The target was the rubredoxin-like domain-containing protein of the rubrerythrin type given here, possibly one domain of a longer chain. Its site combined cysteine-bearing loops with a neighbouring strand, a helix and the C-terminal tail.

Target sequence: MNYWICSECNYVLEAETPPEVCPSCHGKCLFTNVTCYIPECGGPDHLDQRLVAQRVKESKEGIKQSF

Starting nanobody (VHH): QVQLQESGGGLVQAGGSLRLSCAASGRTEDIRVMGWYRQAPGKEREFVATIISSGRPYYADSVKGRFTISRDNAKNTVYLQMNSLKPEDTAVYYCAAHVYGEYDGGRLIYYGKIYWGQGTQVTVSS

The predicted pose of the binder on its target:
């Protein structure tokens, strides 16, 4: 099992392989693997919190761009 | 922790237009996606439109070209402009806010909560 994050809306899901369409935003997006593969972040049944936090921070900084 | 207040529903003749509004309050910084879903009597709730934080919209095929979703970040409000309405658009329309998930020690506790508005009725007469 791996952790994936949607390139468009940062939805995080757990699956063997990523879906083609995001179940949250309904966009055809790219999913990036954010699984922890090293002991320092807890190993492969964990996500890498730093990768997720960086994506979330970048998205929040950009939320004033639309409308 | 997010509250949604919908407005703008009503009765309209086929070919007409309506604009729905959804104002978000509470912990709005946690919102990742906002959108509209609809449910006709005896049918499952279906996706209509979403808008992500960058402002990029996504639409169900049945509404593309007729509906436009937009967001006013200053007001934490999302709009759905519905043009060229058809009787099959008759439904209760729900605003939804998808928030970021939570995790503890790198394990995902939940995948993100969806907050719903109360629904607003849209009725399109022929």
């Amino acid at each position: 099992m791996n952790y994936w994050i949607c390139s468009e809306c940062n939805y995080v899901l757990e699956a063997e392989t990523p879906p083609e369409v995001c179940p949250s935003c309904h966009g055809k997006c790219l999913f990036t693997n954010v699984t922890c593969y090293i002991p320092e972040c807890g190993g492969p049944d964990h996500l890498d919190q730093r990768l997720v936090a960086q994506r979330v921070k970048e998205s929040k900084e950009g939320i004033k761009q639309s409308f | 922790q997010v509250q949604l207040q919908e407005s703008g529903g009503g009765l309209v003749q086929a070919g007409g237009s309506l604009r729905l509004s959804c104002a978000a309050s509470g912990r709005t910084e946690d919102i990742r996606v906002m959108g509209w879903y609809r449910q006709a009597p005896g049918k499952e709730r279906e996706f209509v439109a979403t808008i992500i934080s960058s402002g990029r919209p996504y639409y169900a095929d049945s509404v593309k070209g007729r509906f436009t979703i937009s967001r006013d970040n200053a007001k934490n409000t999302v709009y759905l402009q519905m043009n060229s309405l058809k009787p099959e658009d008759t439904a209760v329309y729900y605003c939804a806010a998808h928030v970021y998930g939570e995790y503890d020690g790198g394990r995902l506790i939940y995948y993100g909560k969806i907050y719903w508005g109360q629904g607003t009725q849209v009725t399109v007469s022929s």

All structures and outcomes below were computed, so each verdict on binding is a prediction and not a measurement. Residues are numbered sequentially along each chain, not by an antibody scheme.

In the starting model, binder Val33, Tyr37, Phe47, Thr50, Tyr58 and His98 gathered around the target loop from Ser24 to Gly27. Binder Arg56 formed a salt bridge with target Glu8, and binder Tyr100 lay against target Val56 and Lys60 in the helix. A script chose the replacements, and each step was built on and compared with the best design so far, called the reference.

Step 1 made R32I/G55T/G105N, and binding was predicted to be far poorer. In CDR1, binder Arg32 had rested on target Tyr11 and hydrogen-bonded to target Ser24, while neither glycine had a steady contact. Isoleucine cannot make that side-chain bond, and replacing glycines can restrict a loop, but the variant could not be placed reliably, so the cause stayed open.

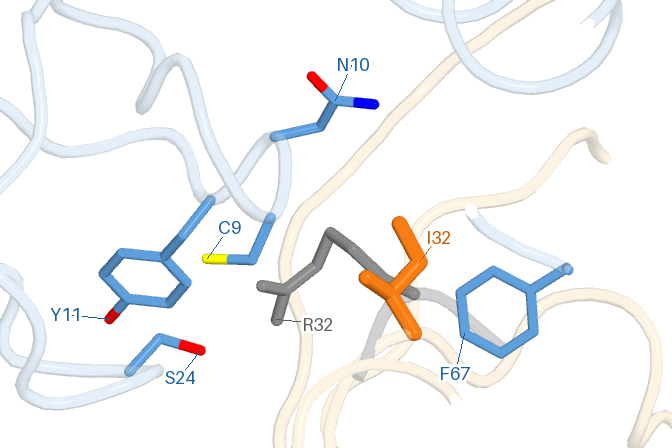
R32I near target Tyr11 and Ser24, with the old side chain in gray, the new one in orange and target residues in blue. Each close-up shows one of several predicted models, with close polar atoms joined by dashes; the discussion ignores those that don't recur across predictions.

Carrying H98K/Y100H/G101F in step 2, the nanobody was probably a stronger binder than the reference. In CDR3, Lys98 hydrogen-bonded to the backbone of target Ser24. Where Tyr100 had touched the helix, His100 lay against target Cys9, Asn10 and Tyr11, bonding to the backbones of Cys9 and Tyr11 and to Ser24. Phe101 covered target Asn10, Val12, Val52 and Val56, where glycine had made no steady contact. A compact polar ring beside exposed backbone and a hydrophobic ring over valines both made chemical sense, although their contributions were not separated. This design became the reference.

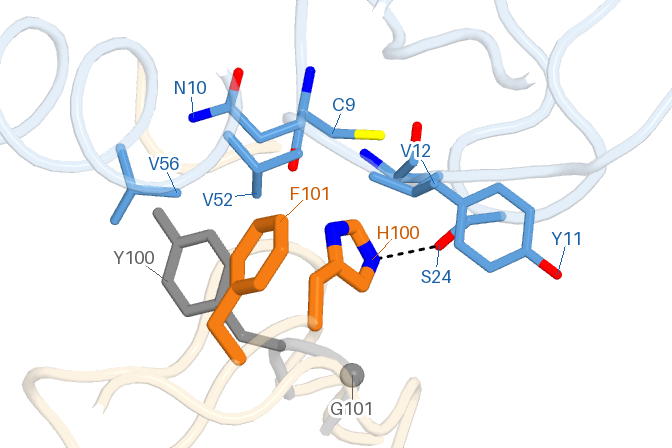
Y100H and G101F with target Cys9, Asn10, Tyr11, Val12, Ser24, Val52 and Val56.

Step 3 gave a binder carrying H100R/F101L/L108W, which was predicted to underperform the reference by a wide margin. It altered the histidine and phenylalanine just described, along with binder Leu108, which had leaned on target Ala53 and Val56. No dependable complex emerged. Arginine and tryptophan may have been too large, and leucine a poor substitute for the flat ring.

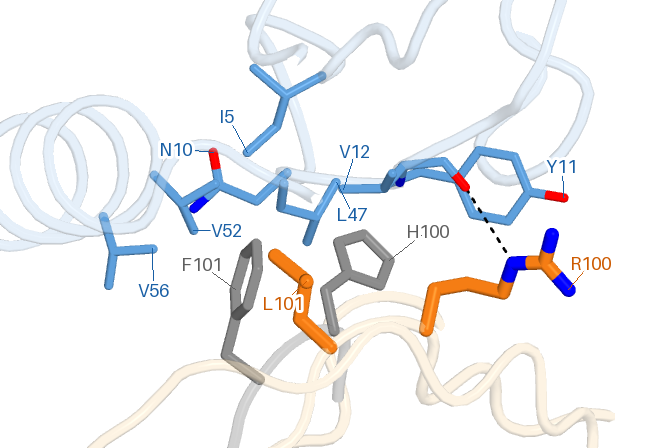
F101L and H100R with target Asn10, Tyr11, Val12, Val52 and Val56.

Relative to the reference, V33W/S53Q/F101V in step 4 greatly weakened the modelled association. Binder Val33 had sat against target Cys9 and Cys25, and binder Ser53 against target Phe67. The variant's position was uncertain, but tryptophan plausibly crowded the cysteines, while valine at 101 may have been too short to span the target's strand and helix.

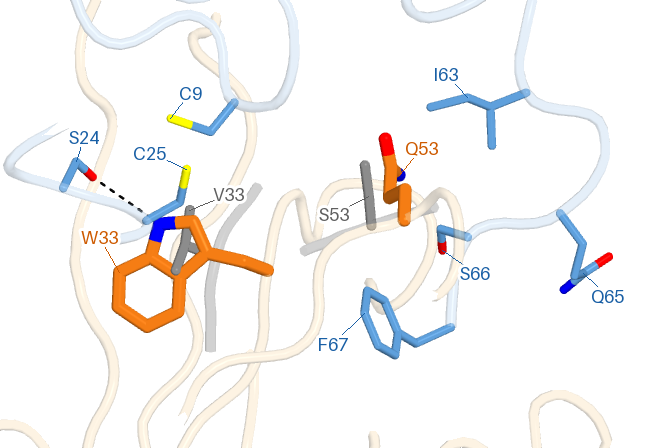
V33W and S53Q with target Cys9, Cys25 and Phe67.

With V33Q/R56K/Y103D in step 5, binding was likely to be poorer. Binder Gln33 gained a hydrogen bond to target Ser24 but left Cys9, binder Lys56 kept the salt bridge, and binder Asp103 lost the tyrosine's faint contact with target Lys60. Hydrogen bonds from binder Tyr37 to target His26 and from binder Thr50 to the target Cys25 backbone also disappeared, suggesting a disturbed fit around that loop.

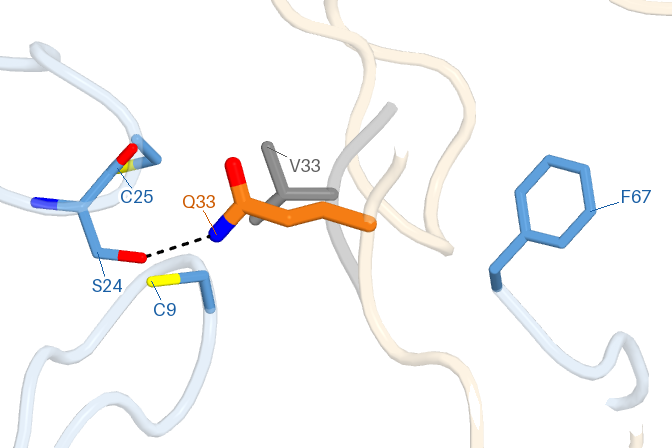
V33Q with target Cys9, Ser24 and Cys25.

Carrying R32L in step 6, the nanobody was probably a weaker binder than the reference. By now binder Arg32 only grazed target Cys9 and Phe67. Leucine did much the same, also brushing Asn10, and binder Asn73 gained a hydrogen bond to target Gln65. These contacts did not explain the decline.

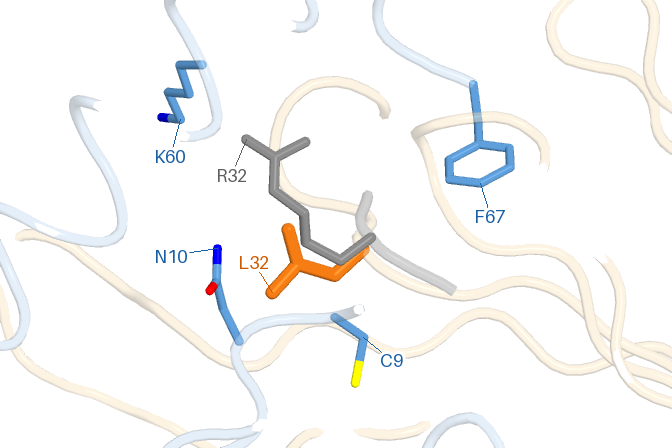
R32L with target Cys9, Asn10 and Phe67.

The binder of step 7 carried R32K and matched the reference in predicted binding. Lysine kept the same glancing contacts, while binder Leu108 gained target Val52 and binder Tyr110 lost target Leu47. Set beside the leucine result, this suggested that position 32 preferred a polar side chain. The replacement was not kept.

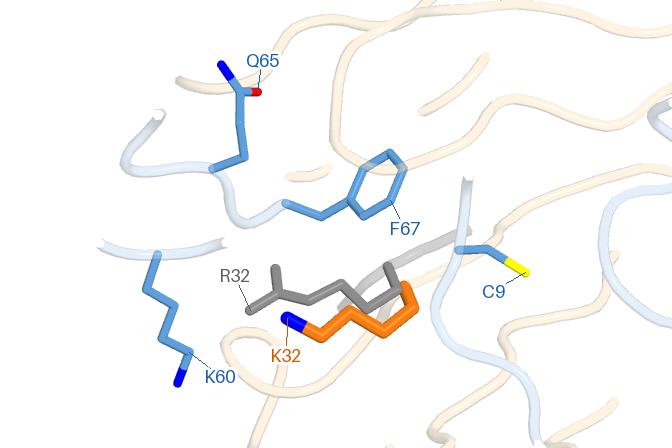
R32K with target Cys9, Lys60, Gln65 and Phe67.

Relative to the reference, H100Y in step 8 weakened the computed association. The tyrosine still lay against target Cys9, Asn10 and Tyr11 and bonded to Ser24, but both hydrogen bonds to the target backbone were gone, and binder Lys98 no longer packed against Ser24. This single replacement suggested that the placement of histidine's ring nitrogens mattered more than aromatic surface alone.

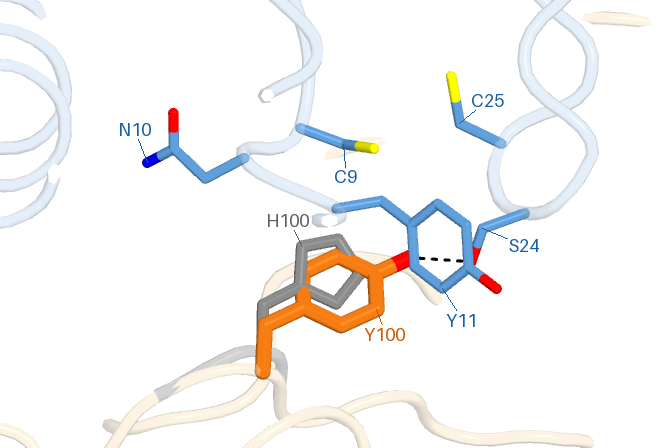
H100Y with target Cys9, Asn10, Tyr11 and Ser24.

When D30V/K98T/Y110A was made in step 9, binding was expected to be poorer. Binder Asp30 had had no steady partner, but Lys98 had held the backbone of target Ser24, and Tyr110 had bonded to the backbone of target Val12 while touching Val12 and Leu47. Shortening either CDR3 side chain could have been costly, though the model offered no trustworthy arrangement to check.

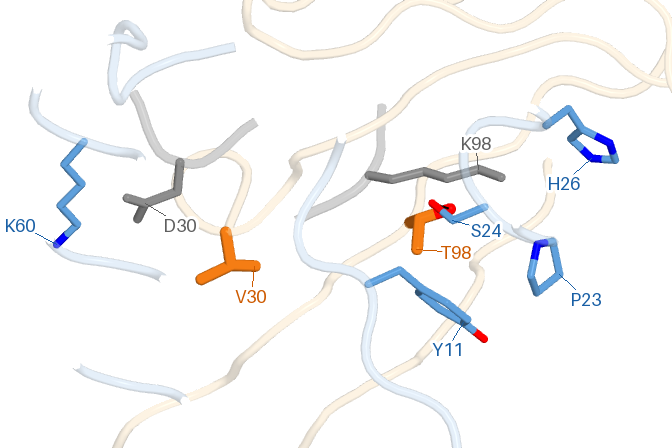
K98T and D30V with target Tyr11, Pro23, Ser24, His26 and Lys60.

Carrying S54I/R56K/Y58N in step 10, the nanobody probably bound no differently from the reference, which was retained. In CDR2, Ile54 made no steady contact, and the salt bridge from position 56 to target Glu8 faded to a light touch. Asn58 exchanged the tyrosine's packing along target Cys25 to Gly27 for a hydrogen bond to the Cys25 backbone and contact with His26. Either the salt bridge was dispensable or gains such as binder Phe101 reaching target Ile5 offset its loss.

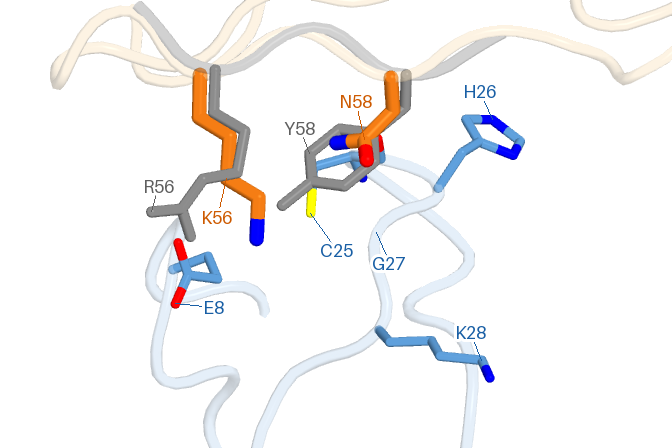
Y58N and R56K with target Glu8, Cys25, His26, Gly27 and Lys28.

Step 11 produced a binder carrying R32Y/S54V/K98G, which fell far short of the reference in predicted binding. Binder Arg32 and Ser54 had only skimmed the target, whereas Lys98 had bonded to target Ser24. Losing the lysine was a plausible cause, as in step 9, but it was not isolated, and the variant had no well-defined placement.

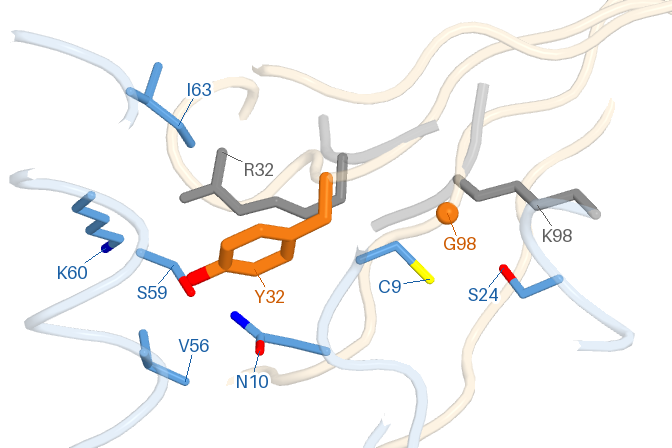
R32Y and K98G with target Cys9, Asn10, Ser24 and Lys60.

Relative to the reference, Y58S in step 12 did not appreciably alter the modelled association. The serine touched target His26 and bonded to its backbone, replacing the tyrosine's broader coverage of the loop, and a few packing contacts lapsed elsewhere. As with asparagine, a small polar group seemed able to stand in for the ring. Tyr58 was retained.

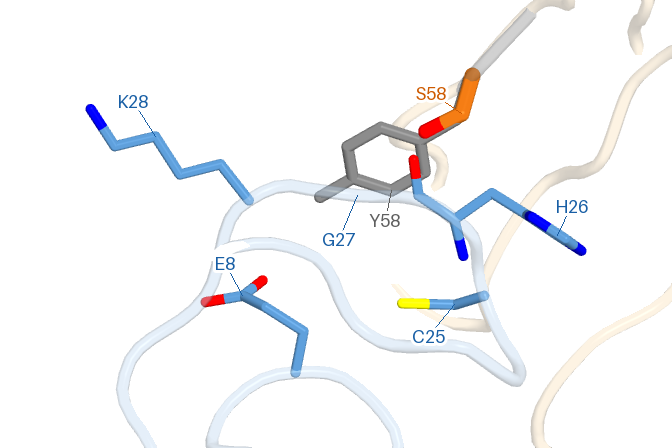
Y58S with target Cys25, His26 and Gly27.

With V33Y in step 13, binding was likely to be far poorer. The model no longer settled on a clear complex, and here one replacement was responsible. Together with the tryptophan and glutamine variants, this implied that the space against target Cys9 and Cys25 suited a small hydrophobic residue and had little room for more.

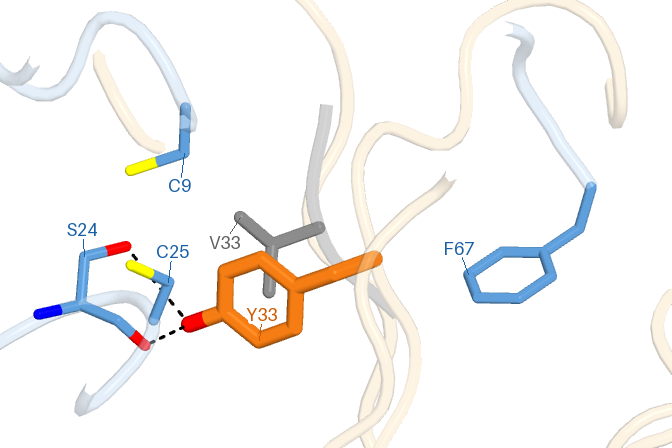
V33Y with target Cys9, Ser24, Cys25 and Phe67.

Carrying D30S/R32N/G112N in step 14, the nanobody was probably a stronger binder than the reference. Binder Ser30, like the aspartate, had no steady contact, and Asn32 stayed at the fringe. Binder Asn112, unlike the glycine, packed against target Tyr11 and hydrogen-bonded to the Val12 backbone, while binder Leu108 gained target Val52. The amide's hold on the strand was the most visible explanation, although it was not tested alone. All three replacements entered the reference.

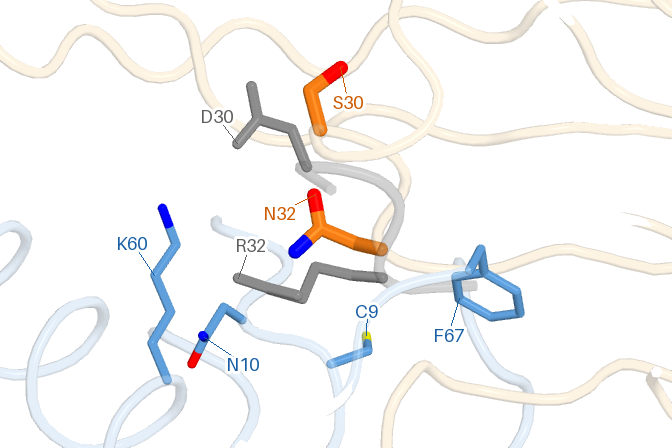
R32N and D30S with target Cys9, Asn10, Lys60 and Phe67.

The binder of step 15 carried Y110V and was predicted to outperform the reference. The valine kept contact with target Val12 but gave up Leu47. Binder Leu108 also lost target Val52 and Ala53, and binder Ile52 lost target Cys25, so the contacts did not account for the gain. A compact hydrophobic side chain may simply have fitted more easily near binder Asn112. This design became the reference.

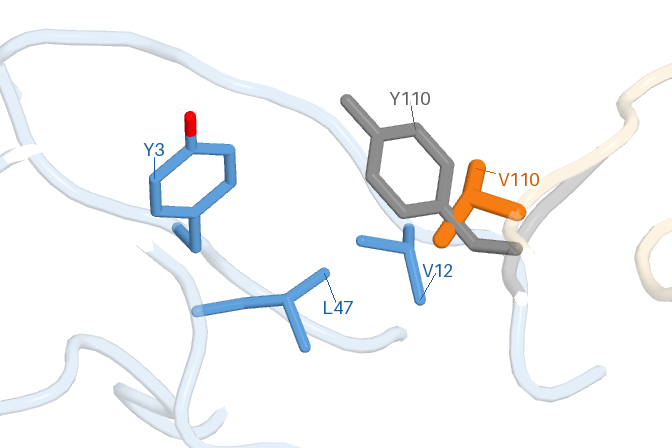
Y110V with target Tyr3, Val12 and Leu47.

Relative to the reference, K98H/H100Y/F101G in step 16 greatly weakened the predicted association. This restored the starting residues at all three positions. Binder His98 still bonded to target Ser24, but Tyr100 touched only target Asn10, and Gly101 left the valine patch bare. The later replacements apparently could not make up for this part of CDR3.

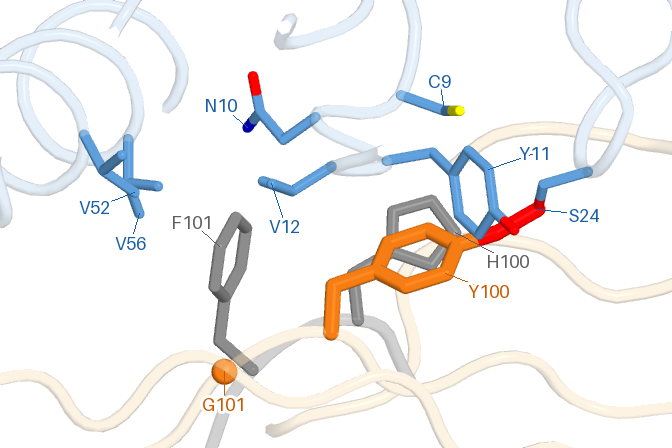
H100Y and F101G with target Cys9, Asn10, Tyr11, Val12, Val52 and Val56.

When H100V was made in step 17, binding was expected to be far poorer. The valine touched target Asn10 and Tyr11 but made none of histidine's hydrogen bonds, and a new bond from binder Asn32 to the target Cys9 backbone did not compensate. Tyrosine, which kept the Ser24 bond, had cost less against an earlier reference, consistent with hydrogen bonding being this position's main role.

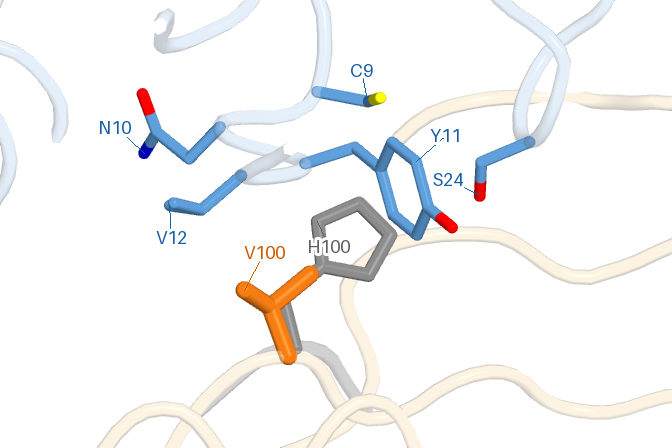
H100V with target Cys9, Asn10, Tyr11 and Ser24.

Carrying T50Y/I52F/Y103V in step 18, the nanobody was probably a much weaker binder than the reference. Binder Thr50 had bonded to the target Cys25 backbone, Ile52 had rested on target Glu8, and Tyr103 had bonded to target Lys60. No reliable complex was obtained. Two new aromatic rings may have crowded the cysteine loops, and the loss of either hydrogen bond could have added to the cost.

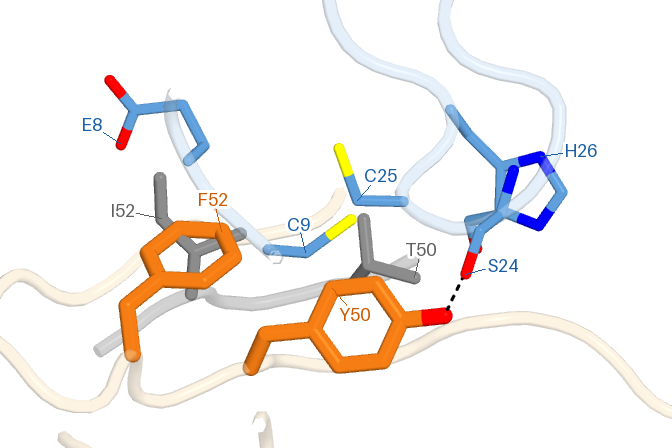
I52F and T50Y with target Glu8, Cys9, Ser24, Cys25 and His26.

The best design overall was that of step 15, which carried D30S/R32N/H98K/Y100H/G101F/Y110V/G112N and was predicted to bind far better than the start, with a confidently modelled interface.

Final sequence: QVQLQESGGGLVQAGGSLRLSCAASGRTESINVMGWYRQAPGKEREFVATIISSGRPYYADSVKGRFTISRDNAKNTVYLQMNSLKPEDTAVYYCAAKVHFEYDGGRLIVYNKIYWGQGTQVTVSS

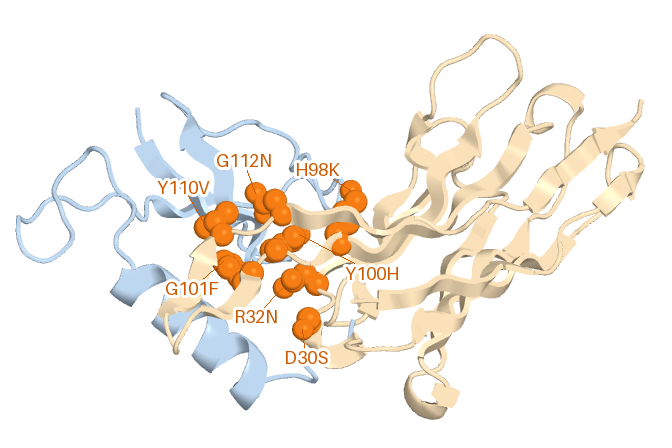
The whole final complex, with the target in pale blue, the binder in pale orange and side chains that differ from the start as orange spheres.

Overall, the predictions favored a binder whose CDR3 hydrogen-bonded to the target's exposed backbone and covered the adjacent valines. The clearest preference was for histidine at binder position 100, facing target Cys9, Tyr11 and Ser24, and a single replacement also supported valine over tyrosine at 110, against target Val12. Grouped replacements supported phenylalanine at 101 over target Val12, Val52 and Val56, lysine at 98 at the Ser24 backbone, and asparagine at 112 at the Val12 backbone.

Around the target's cysteine loops, the predictions favored keeping binder Val33 and Thr50 small, with framework Tyr37 and Phe47 left in place against target His26. Binder position 58 accepted tyrosine or a small polar residue, position 32 appeared to prefer a polar one, and the salt bridge from position 56 could be lost in at least one combination. They disfavored bulk against the target's cysteines, any replacement tried for binder His100, and combinations that shortened binder Lys98 or Phe101.